# Mutating a minibinder against histidinol-phosphatase

Target, histidinol-phosphatase from Gammaproteobacteria (possibly a single domain): MPLALFDLDDTLIDGDCATLWGRYMTELGWVEKTAFLHQERRLMELYAEGRLAMEDYMDFSLAPIAGRTPAEIAGAVEDFVARIIAPRIHADALRCLERHRQAGDRLLIISASAHFLVSAIGRRLGVDEVLAIDLEERDGLYTGRTRGTLTYREGKVRRLDAWLAQEGETLAGATFYSDSRNDLPLLSRVDRPHTVNPDPALLGHAREAGWPVLEWR

Starting binder, 68 residues: RSLYGLSPENEAIAREKLRLIEDPDNRRDGFRQLKKFMKSLPDDPDGDRSEAARVLDIFFEARERFEQ

Structure prediction before any mutation:
């Protein structure tokens, strides 16, 4: 039963769920808006200078959830998904998910976003599995830190390989959809790579490799 | 001079995203695409700044100009 793998941000949805979640947290009063935007700018500057580790970005994005229960976060995320994410789901993405579902493929989202966001969105989309950035918990509370290998760049392949071994699955005939050069390791690993609204670097690679270039809306 | 210091290909892409930003109907999408473009660029310095950093400067200059 082939796997149909999907990146989430800028692939299944029109936008970045972590950025949208950050804005949502300002609505909840969990972060002050001016301070949030100021720190976001500083992190973007560090990123553009090659000085930002993905872990540092995650620490910033997860700090507001530190000391909260997974149940409290899940409750807030359900409203976030219903109000903010749902209108941004690409209609073409829904058609693609349904086509694979009808073919009997096992649907999996693999994303560089926090598990509580990706799992809620995955439930709304009716996917079978999610692989996302796992979060550390202590005494029933989120610590604000990540746990384990990040589902980012080569880490997506490592996390997927571990999941395949656990599930007794293979990548034979697997399809993967992504918009980002960051996903080149996984795109190069699957039998049926597809690019969706690709960034310029990925578009260039897709043209050279003969990979499909899809426009989803 | 906001586009100086980019390769001709990257300058053309940045100008395309700025065109979207200049149109109020496309402004939000233009900012999103310009940020995505910045993230796709090398972050190694080429001269004083990386191409990613140069595009980020363009992004913030546009945000200051068009979102006041």
């Amino acid at each position: 039963m082939p796997l149909a793998l999907f990146d989430l941000d800028d692939t299944l949805i029109d936008g970045d769920c972590a950025t949208l979640w950050g804005r949502y947290m300002t609505e909840l009063g969990w972060v002050e808006k001016t301070a949030f935007l100021h720190q976001e700018r500083r992190l973007m500057e560090l990123y553009a200078e090659g000085r930002l580790a993905m872990e540092d970005y995650m620490d910033f994005s997860l700090a507001p959830i530190a000391g909260r229960t997974p149940a409290e976060i899940a409750g807030a995320v359900e409203d976030f998904v219903a109000r903010i994410i749902a209108p941004r789901i690409h209609a073409d993405a829904l058609r693609c998910l349904e086509r694979h579902r009808q073919a009997g493929d096992r649907l999996l989202i693999i994303s560089a976003s926090a598990h509580f966001l990706v799992s809620a969105i995955g439930r709304r989309l009716g996917v079978d599995e999610v692989l996302a950035i796992d979060l550390e918990e202590r005494d029933g509370l989120y610590t604000g830190r990540t746990r384990g290998t990040l589902t980012y760049r080569e880490g997506k392949v490592r996390r997927l390989d571990a999941w395949l071994a656990q599930e007794g699955e293979t990548l034979a005939g697997a399809t993967f959809y992504s918009d980002s050069r960051n996903d080149l390791p996984l795109l190069s690993r699957v039998d049926r790579p597809h690019t969706v609204n690709p960034d310029p670097a990925l578009l260039g690679h897709a043209r050279e490799a003969g990979w499909p270039v899809l426009e989803w809306r | 001079r906001s586009l100086y210091g980019l390769s001709p290909e990257n300058e053309a892409i940045a100008r395309e995203k700025l065109r979207l930003i200049e149109d109020p109907d496309n402004r939000r999408d233009g900012f999103r695409q310009l940020k995505k473009f910045m993230k796709s660029l090398p972050d190694d310095p080429d001269g004083d700044r990386s191409e990613a950093a140069r595009v980020l400067d363009i992004f913030f200059e546009a945000r200051e100009r068009f979102e006041q």

The site combines a helical face (target Arg41, Met44, Tyr47, Ala48) with loops carrying Asp10, Asp14 and Asp179, and nearby Pro200. Binder helix 2 reaches across these features, while helix 3 lies along the helical face.

Every structure and outcome here comes from computation, with nothing measured in the laboratory. Each step mutates the reference, meaning the best design so far.

## p.Ser40Trp + p.Leu41Glu + p.Pro42Glu + p.Phe60Tyr

What happens when three consecutive helix 2 residues change along with one in helix 3?

Prediction: The modelled interaction gets weaker, and the starting design stays. Binder Ser40 originally rests against target Asp199 and hydrogen-bonds through its backbone to Arg181. Tryptophan may crowd that spot, but the variant has no reliable placement, and no mutation can be singled out.

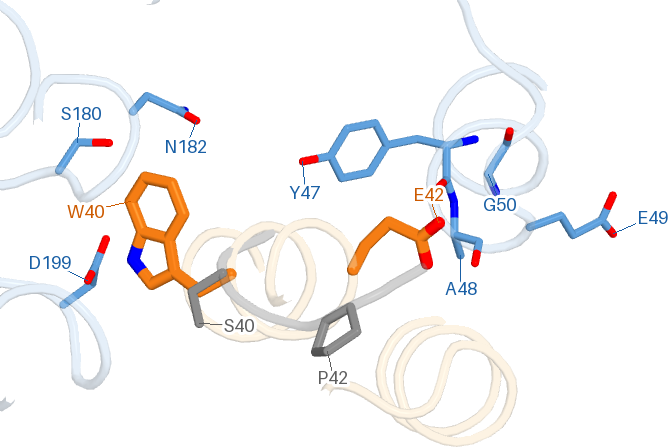
p.Ser40Trp and p.Pro42Glu near target Tyr47, Asn182 and Asp199, with old side chains gray, new ones orange and target residues blue. Each close-up shows one of several predicted models, with close polar atoms joined by dashes; only those that persist from model to model count as bonds in the text.

## p.Phe37Leu + p.Glu64Asp

How do two smaller side chains fare?

Prediction: The pair is computed to be favorable and enters the reference. In helix 2, Leu37 preserves the hydrophobic contact with target Pro200. In helix 3, Asp64 forms a salt bridge with target Arg41, where Glu64 has no lasting partner. Either mutation could be responsible.

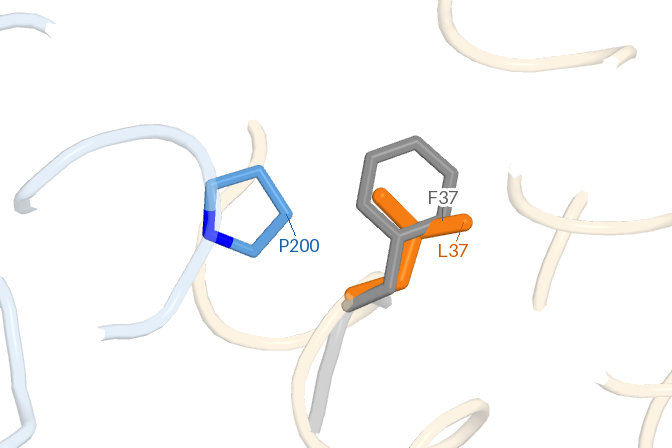
p.Phe37Leu beside target Pro200.

## p.Phe60Tyr

What does adding a hydroxyl to this helix 3 ring do?

Prediction: It is predicted to boost binding and is kept. Binder Phe60 touches target Arg41 and Met44, while Tyr60 touches only Arg41. Tyrosine may suit that charged neighbor, though the contacts, which become fewer, do not explain the gain.

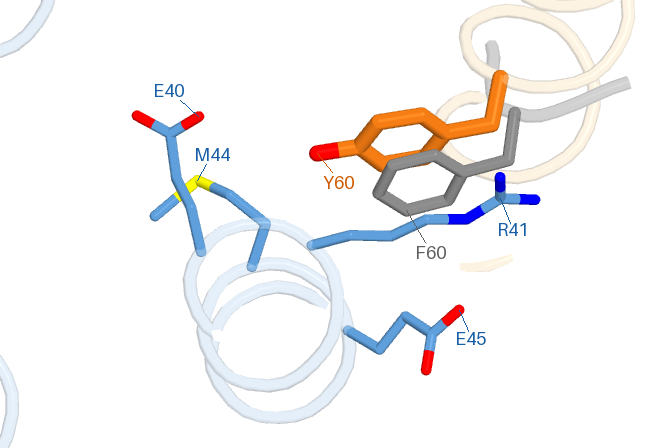
p.Phe60Tyr among target Glu40, Arg41, Met44 and Glu45.

## p.Arg28Ser + p.Lys36His + p.Tyr60Met + p.Asp64Glu

What follows from changing two residues in each contacting helix?

Prediction: The modelled interaction gets far weaker, so the reference stands. The variant cannot be placed with confidence. Binder Lys36 normally pairs with target Asp179 and hydrogen-bonds to the Asn197 backbone. Shorter, mostly neutral histidine is a plausible liability, but both binder partners of target Arg41 change too.

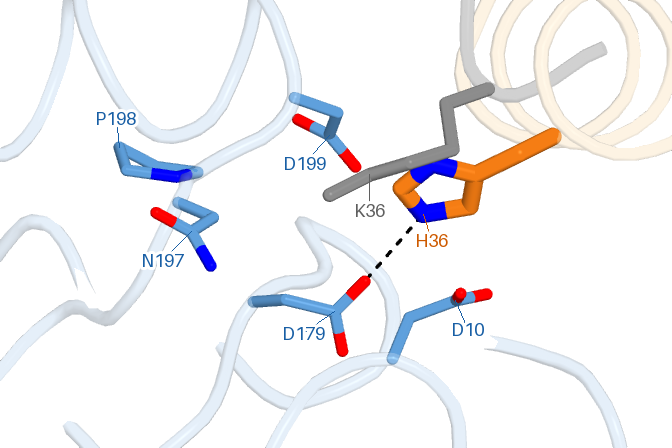
p.Lys36His near target Asp179, Asn197 and Asp199.

## p.Lys36Tyr + p.Leu37Met + p.Pro42Asp + p.Tyr60Asp

How does the binder respond to a more negative surface?

Prediction: This set is computed to be strongly unfavorable and is dropped. No dependable pose emerges. Removing the binder's charge facing target Asp179 and its ring against Arg41 could both matter, as could adding acids near an acidic site.

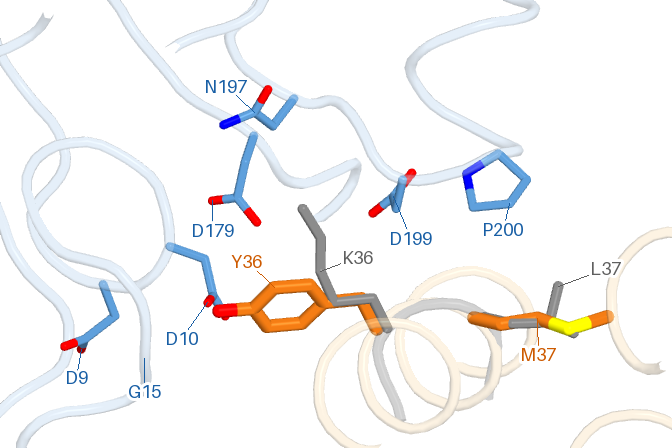
p.Lys36Tyr and p.Leu37Met, overlaid on the earlier pose, near target Asp179, Asp199 and Pro200.

## p.Lys17Tyr

What does an aromatic ring in helix 1 bring?

Prediction: It is predicted to diminish binding and is set aside. Unlike Lys17, binder Tyr17 reaches target Pro200, but binder Lys39 loses contact with target Tyr47. An added contact can come at a cost elsewhere.

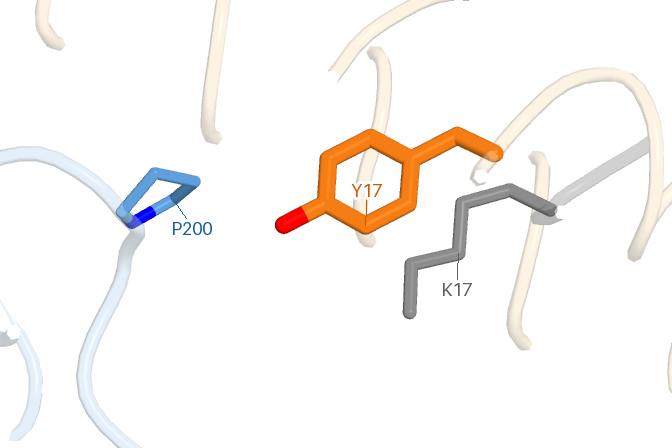
p.Lys17Tyr beside target Pro200.

## p.Ala53Val

What is the effect of a branched side chain here in helix 3?

Prediction: The modelled interaction gets stronger, and Val53 joins the reference. Alanine only grazes target Ala48 and Glu49, whereas valine sits against both, probably filling spare room. Binder Arg49 also gains hydrogen bonds to the target backbone, and binder Arg28 pairs with target Asp14.

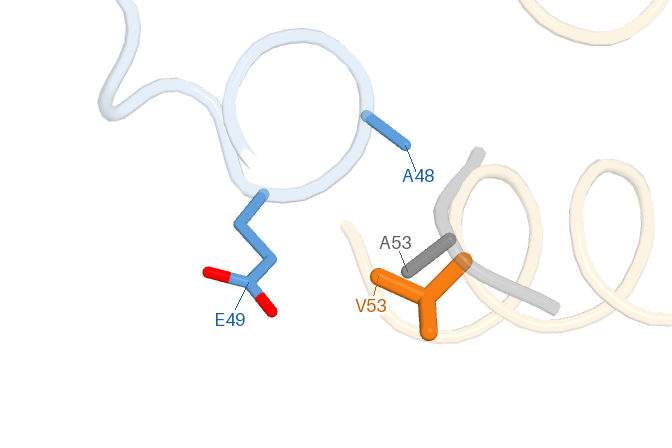
p.Ala53Val beside target Ala48 and Glu49.

## p.Ala52Ser

How does a hydroxyl fare one position earlier?

Prediction: The mutation is computed to be unfavorable and is not kept. Binder Ser52 retains alanine's contact with target Ala48 and adds a hydrogen bond to its backbone. However, the Arg28 salt bridge to target Asp14 disappears, which may outweigh that addition.

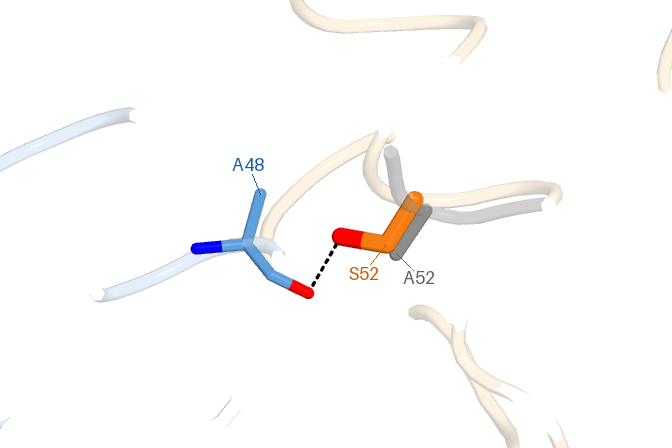
p.Ala52Ser beside target Ala48.

## p.Pro42Ala

What happens when this helix 2 proline gives way to alanine?

Prediction: Computed binding is essentially unchanged, as is the reference. Position 42 trades a backbone hydrogen bond with target Arg181 for packing against Tyr47 and Ala48. Binder Ser40 and Asp43 gain hydrogen bonds while binder Arg49 loses them, so the changes may cancel.

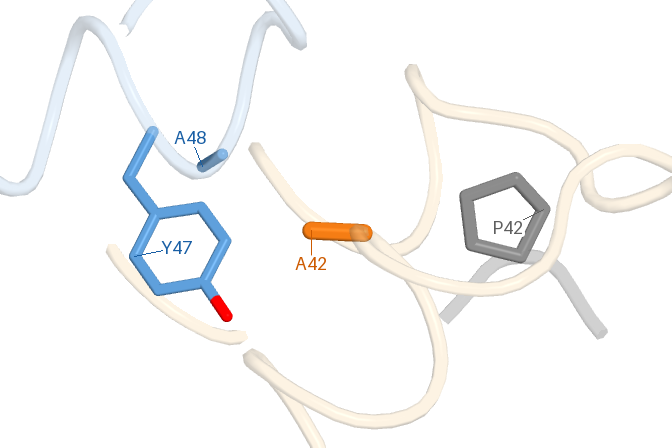
p.Pro42Ala near target Tyr47 and Ala48, with the old binder overlaid on the new pose.

## p.Lys36Tyr + p.Leu37Lys + p.Pro42Phe + p.Arg49Lys

What comes of introducing two rings and two lysines?

Prediction: Together they are predicted to diminish binding sharply and are discarded. The binder's position becomes uncertain. The set removes the partner of target Asp179 and puts a charge where leucine meets target Pro200, though neither effect is isolated.

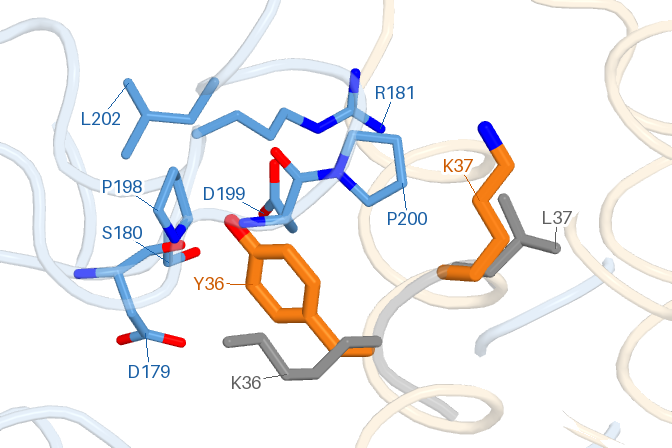
p.Lys36Tyr and p.Leu37Lys, overlaid on the earlier pose, near target Asp179, Asp199 and Pro200.

## p.Lys17Tyr + p.Pro42Ala + p.Arg49Lys + p.Ala52Ser

How do four previously seen mutations behave together?

Prediction: The combination is predicted to boost binding and becomes the reference. Binder Ala42 meets target Tyr47 and Ala48, Ser52 hydrogen-bonds to the Ala48 backbone, and Tyr17 just brushes Pro200. Binder Lys49 still touches target Glu49 but lacks arginine's bonds to the target backbone.

Singly, Tyr17 and Ser52 are computed to be unfavorable and Ala42 neutral, while Lys49 is untested alone. Context appears to matter: perhaps Ala42 and Ser52 suit this backbone stretch once Arg49 leaves it.

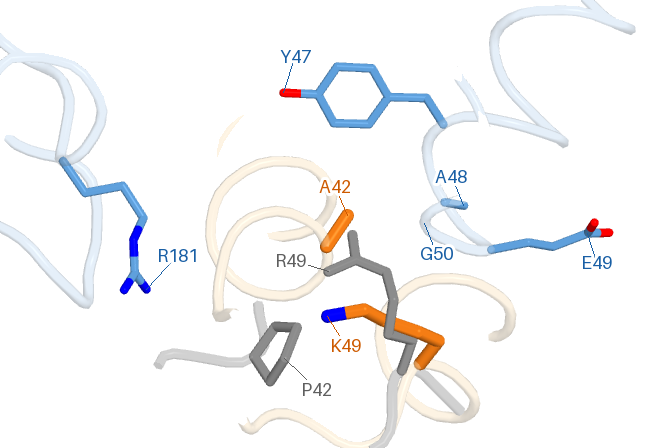
p.Arg49Lys and p.Pro42Ala near target Tyr47, Ala48, Glu49 and Arg181.

## p.Lys39Glu

What does reversing this helix 2 charge do?

Prediction: The modelled interaction gets weaker, so Lys39 stays. Both binder side chains lie against target Tyr47, but glutamate brings negative charge near target Asp10. Repulsion is the likely cost.

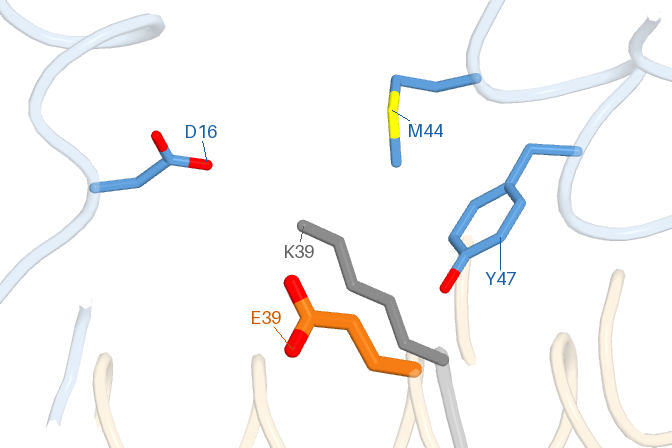
p.Lys39Glu near target Asp16, Met44 and Tyr47.

## p.Arg1Ser + p.Phe59Tyr

How much do the first residue and this helix 3 ring matter?

Prediction: Computed binding holds steady, and the reference is retained. Neither binder position makes a lasting target contact before or after, which fits the result.

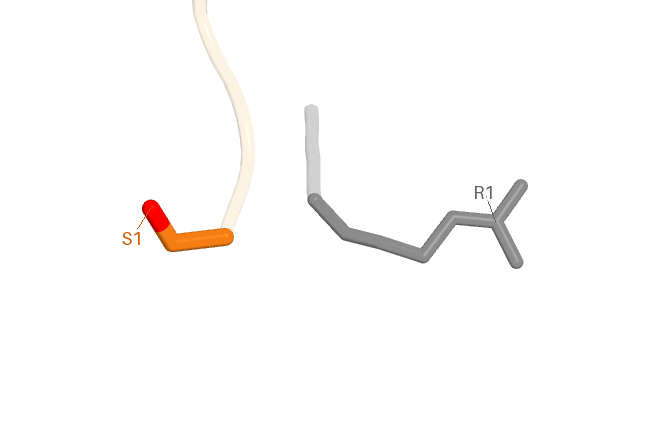
p.Arg1Ser, with no target residue close enough to draw.

## p.Lys36Tyr + p.Lys49His

What happens when rings replace two interface lysines?

Prediction: The pair is computed to be unfavorable and is left out. Binder Tyr36 hydrogen-bonds to target Asp179 but lacks lysine's salt bridge and its bond to the Asn197 backbone. Binder His49 gains a bond to the target Ala48 backbone. The missing charge at 36 is the likelier cause, though both positions change.

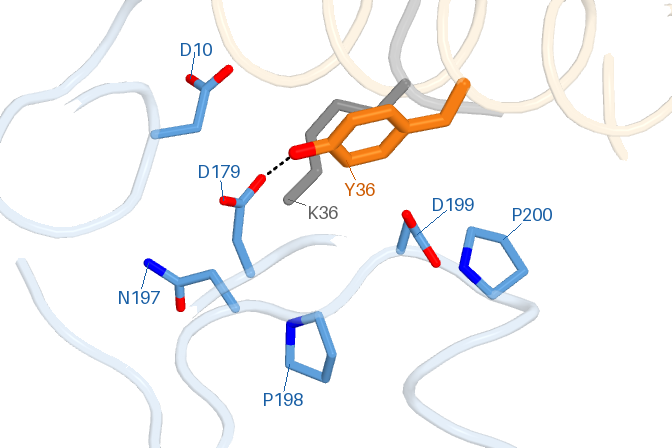
p.Lys36Tyr near target Asp179, Asn197, Asp199 and Pro200.

## p.Lys36Ile + p.Lys39Glu

How do a hydrophobic residue and an acid fare in helix 2?

Prediction: The modelled interaction gets much weaker, and neither is kept. Binder Ile36 retains only packing against target Asp199, Glu39 still touches Tyr47, and the binder shifts. The drop exceeds that for Glu39 alone, suggesting that losing Lys36 adds to it.

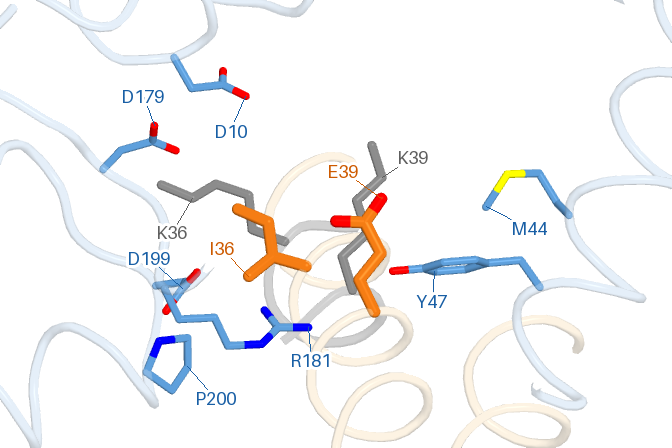
p.Lys36Ile and p.Lys39Glu near target Asp10, Tyr47, Asp179 and Asp199.

## p.Leu3Arg + p.Glu22Arg

What do arginines in the opening loop and helix 1 contribute?

Prediction: They make no appreciable difference to computed binding and are not adopted. Neither position steadily touches the target before or after, so positive charge seems useful only where it meets a partner.

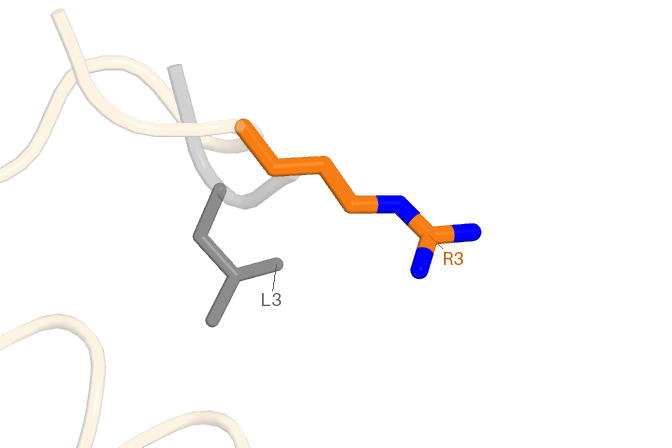
p.Leu3Arg, with no target residue close enough to draw.

## What the predictions favor

The best design carries p.Lys17Tyr + p.Phe37Leu + p.Pro42Ala + p.Arg49Lys + p.Ala52Ser + p.Ala53Val + p.Phe60Tyr + p.Glu64Asp. Its modelled interface is confident, and its predicted binding far exceeds the starting design's.

Final sequence: RSLYGLSPENEAIAREYLRLIEDPDNRRDGFRQLKKLMKSLADDPDGDKSESVRVLDIFYEARDRFEQ

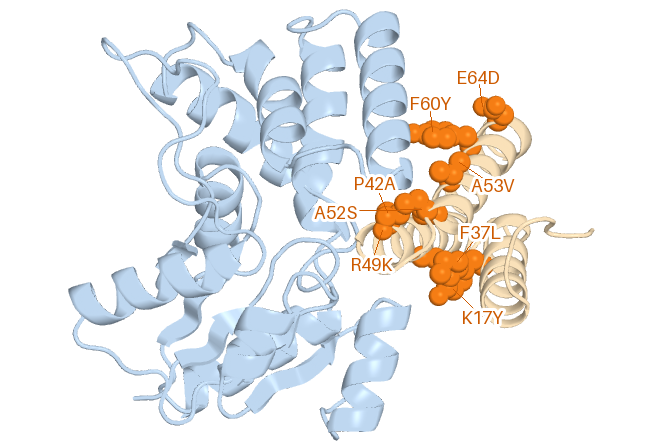
The final complex, with the target pale blue, the binder pale orange and side chains that differ from the start as orange spheres.

The predictions favor positive helix 2 side chains facing the acidic loops: binder Lys36 at target Asp179, Arg28 and Arg32 at Asp14, and Lys39 near Asp10. Binder Asp43 supplies the opposite charge to target Arg153. Hydrophobic Leu37 covers target Pro200, while small Ser40 and Ala42 fit against Asp199 and Tyr47, respectively.

On the helical face, they favor hydrophobic binder Met38, Val53 and Leu56 around target Ala48, and Tyr60 against target Arg41. Binder Ser52 is favored only in combination.

They disfavor an acid at binder position 39 and every tested set that replaces Lys36. Bulky residues at 40 or 42 also warrant caution, though the evidence comes only from combined mutations.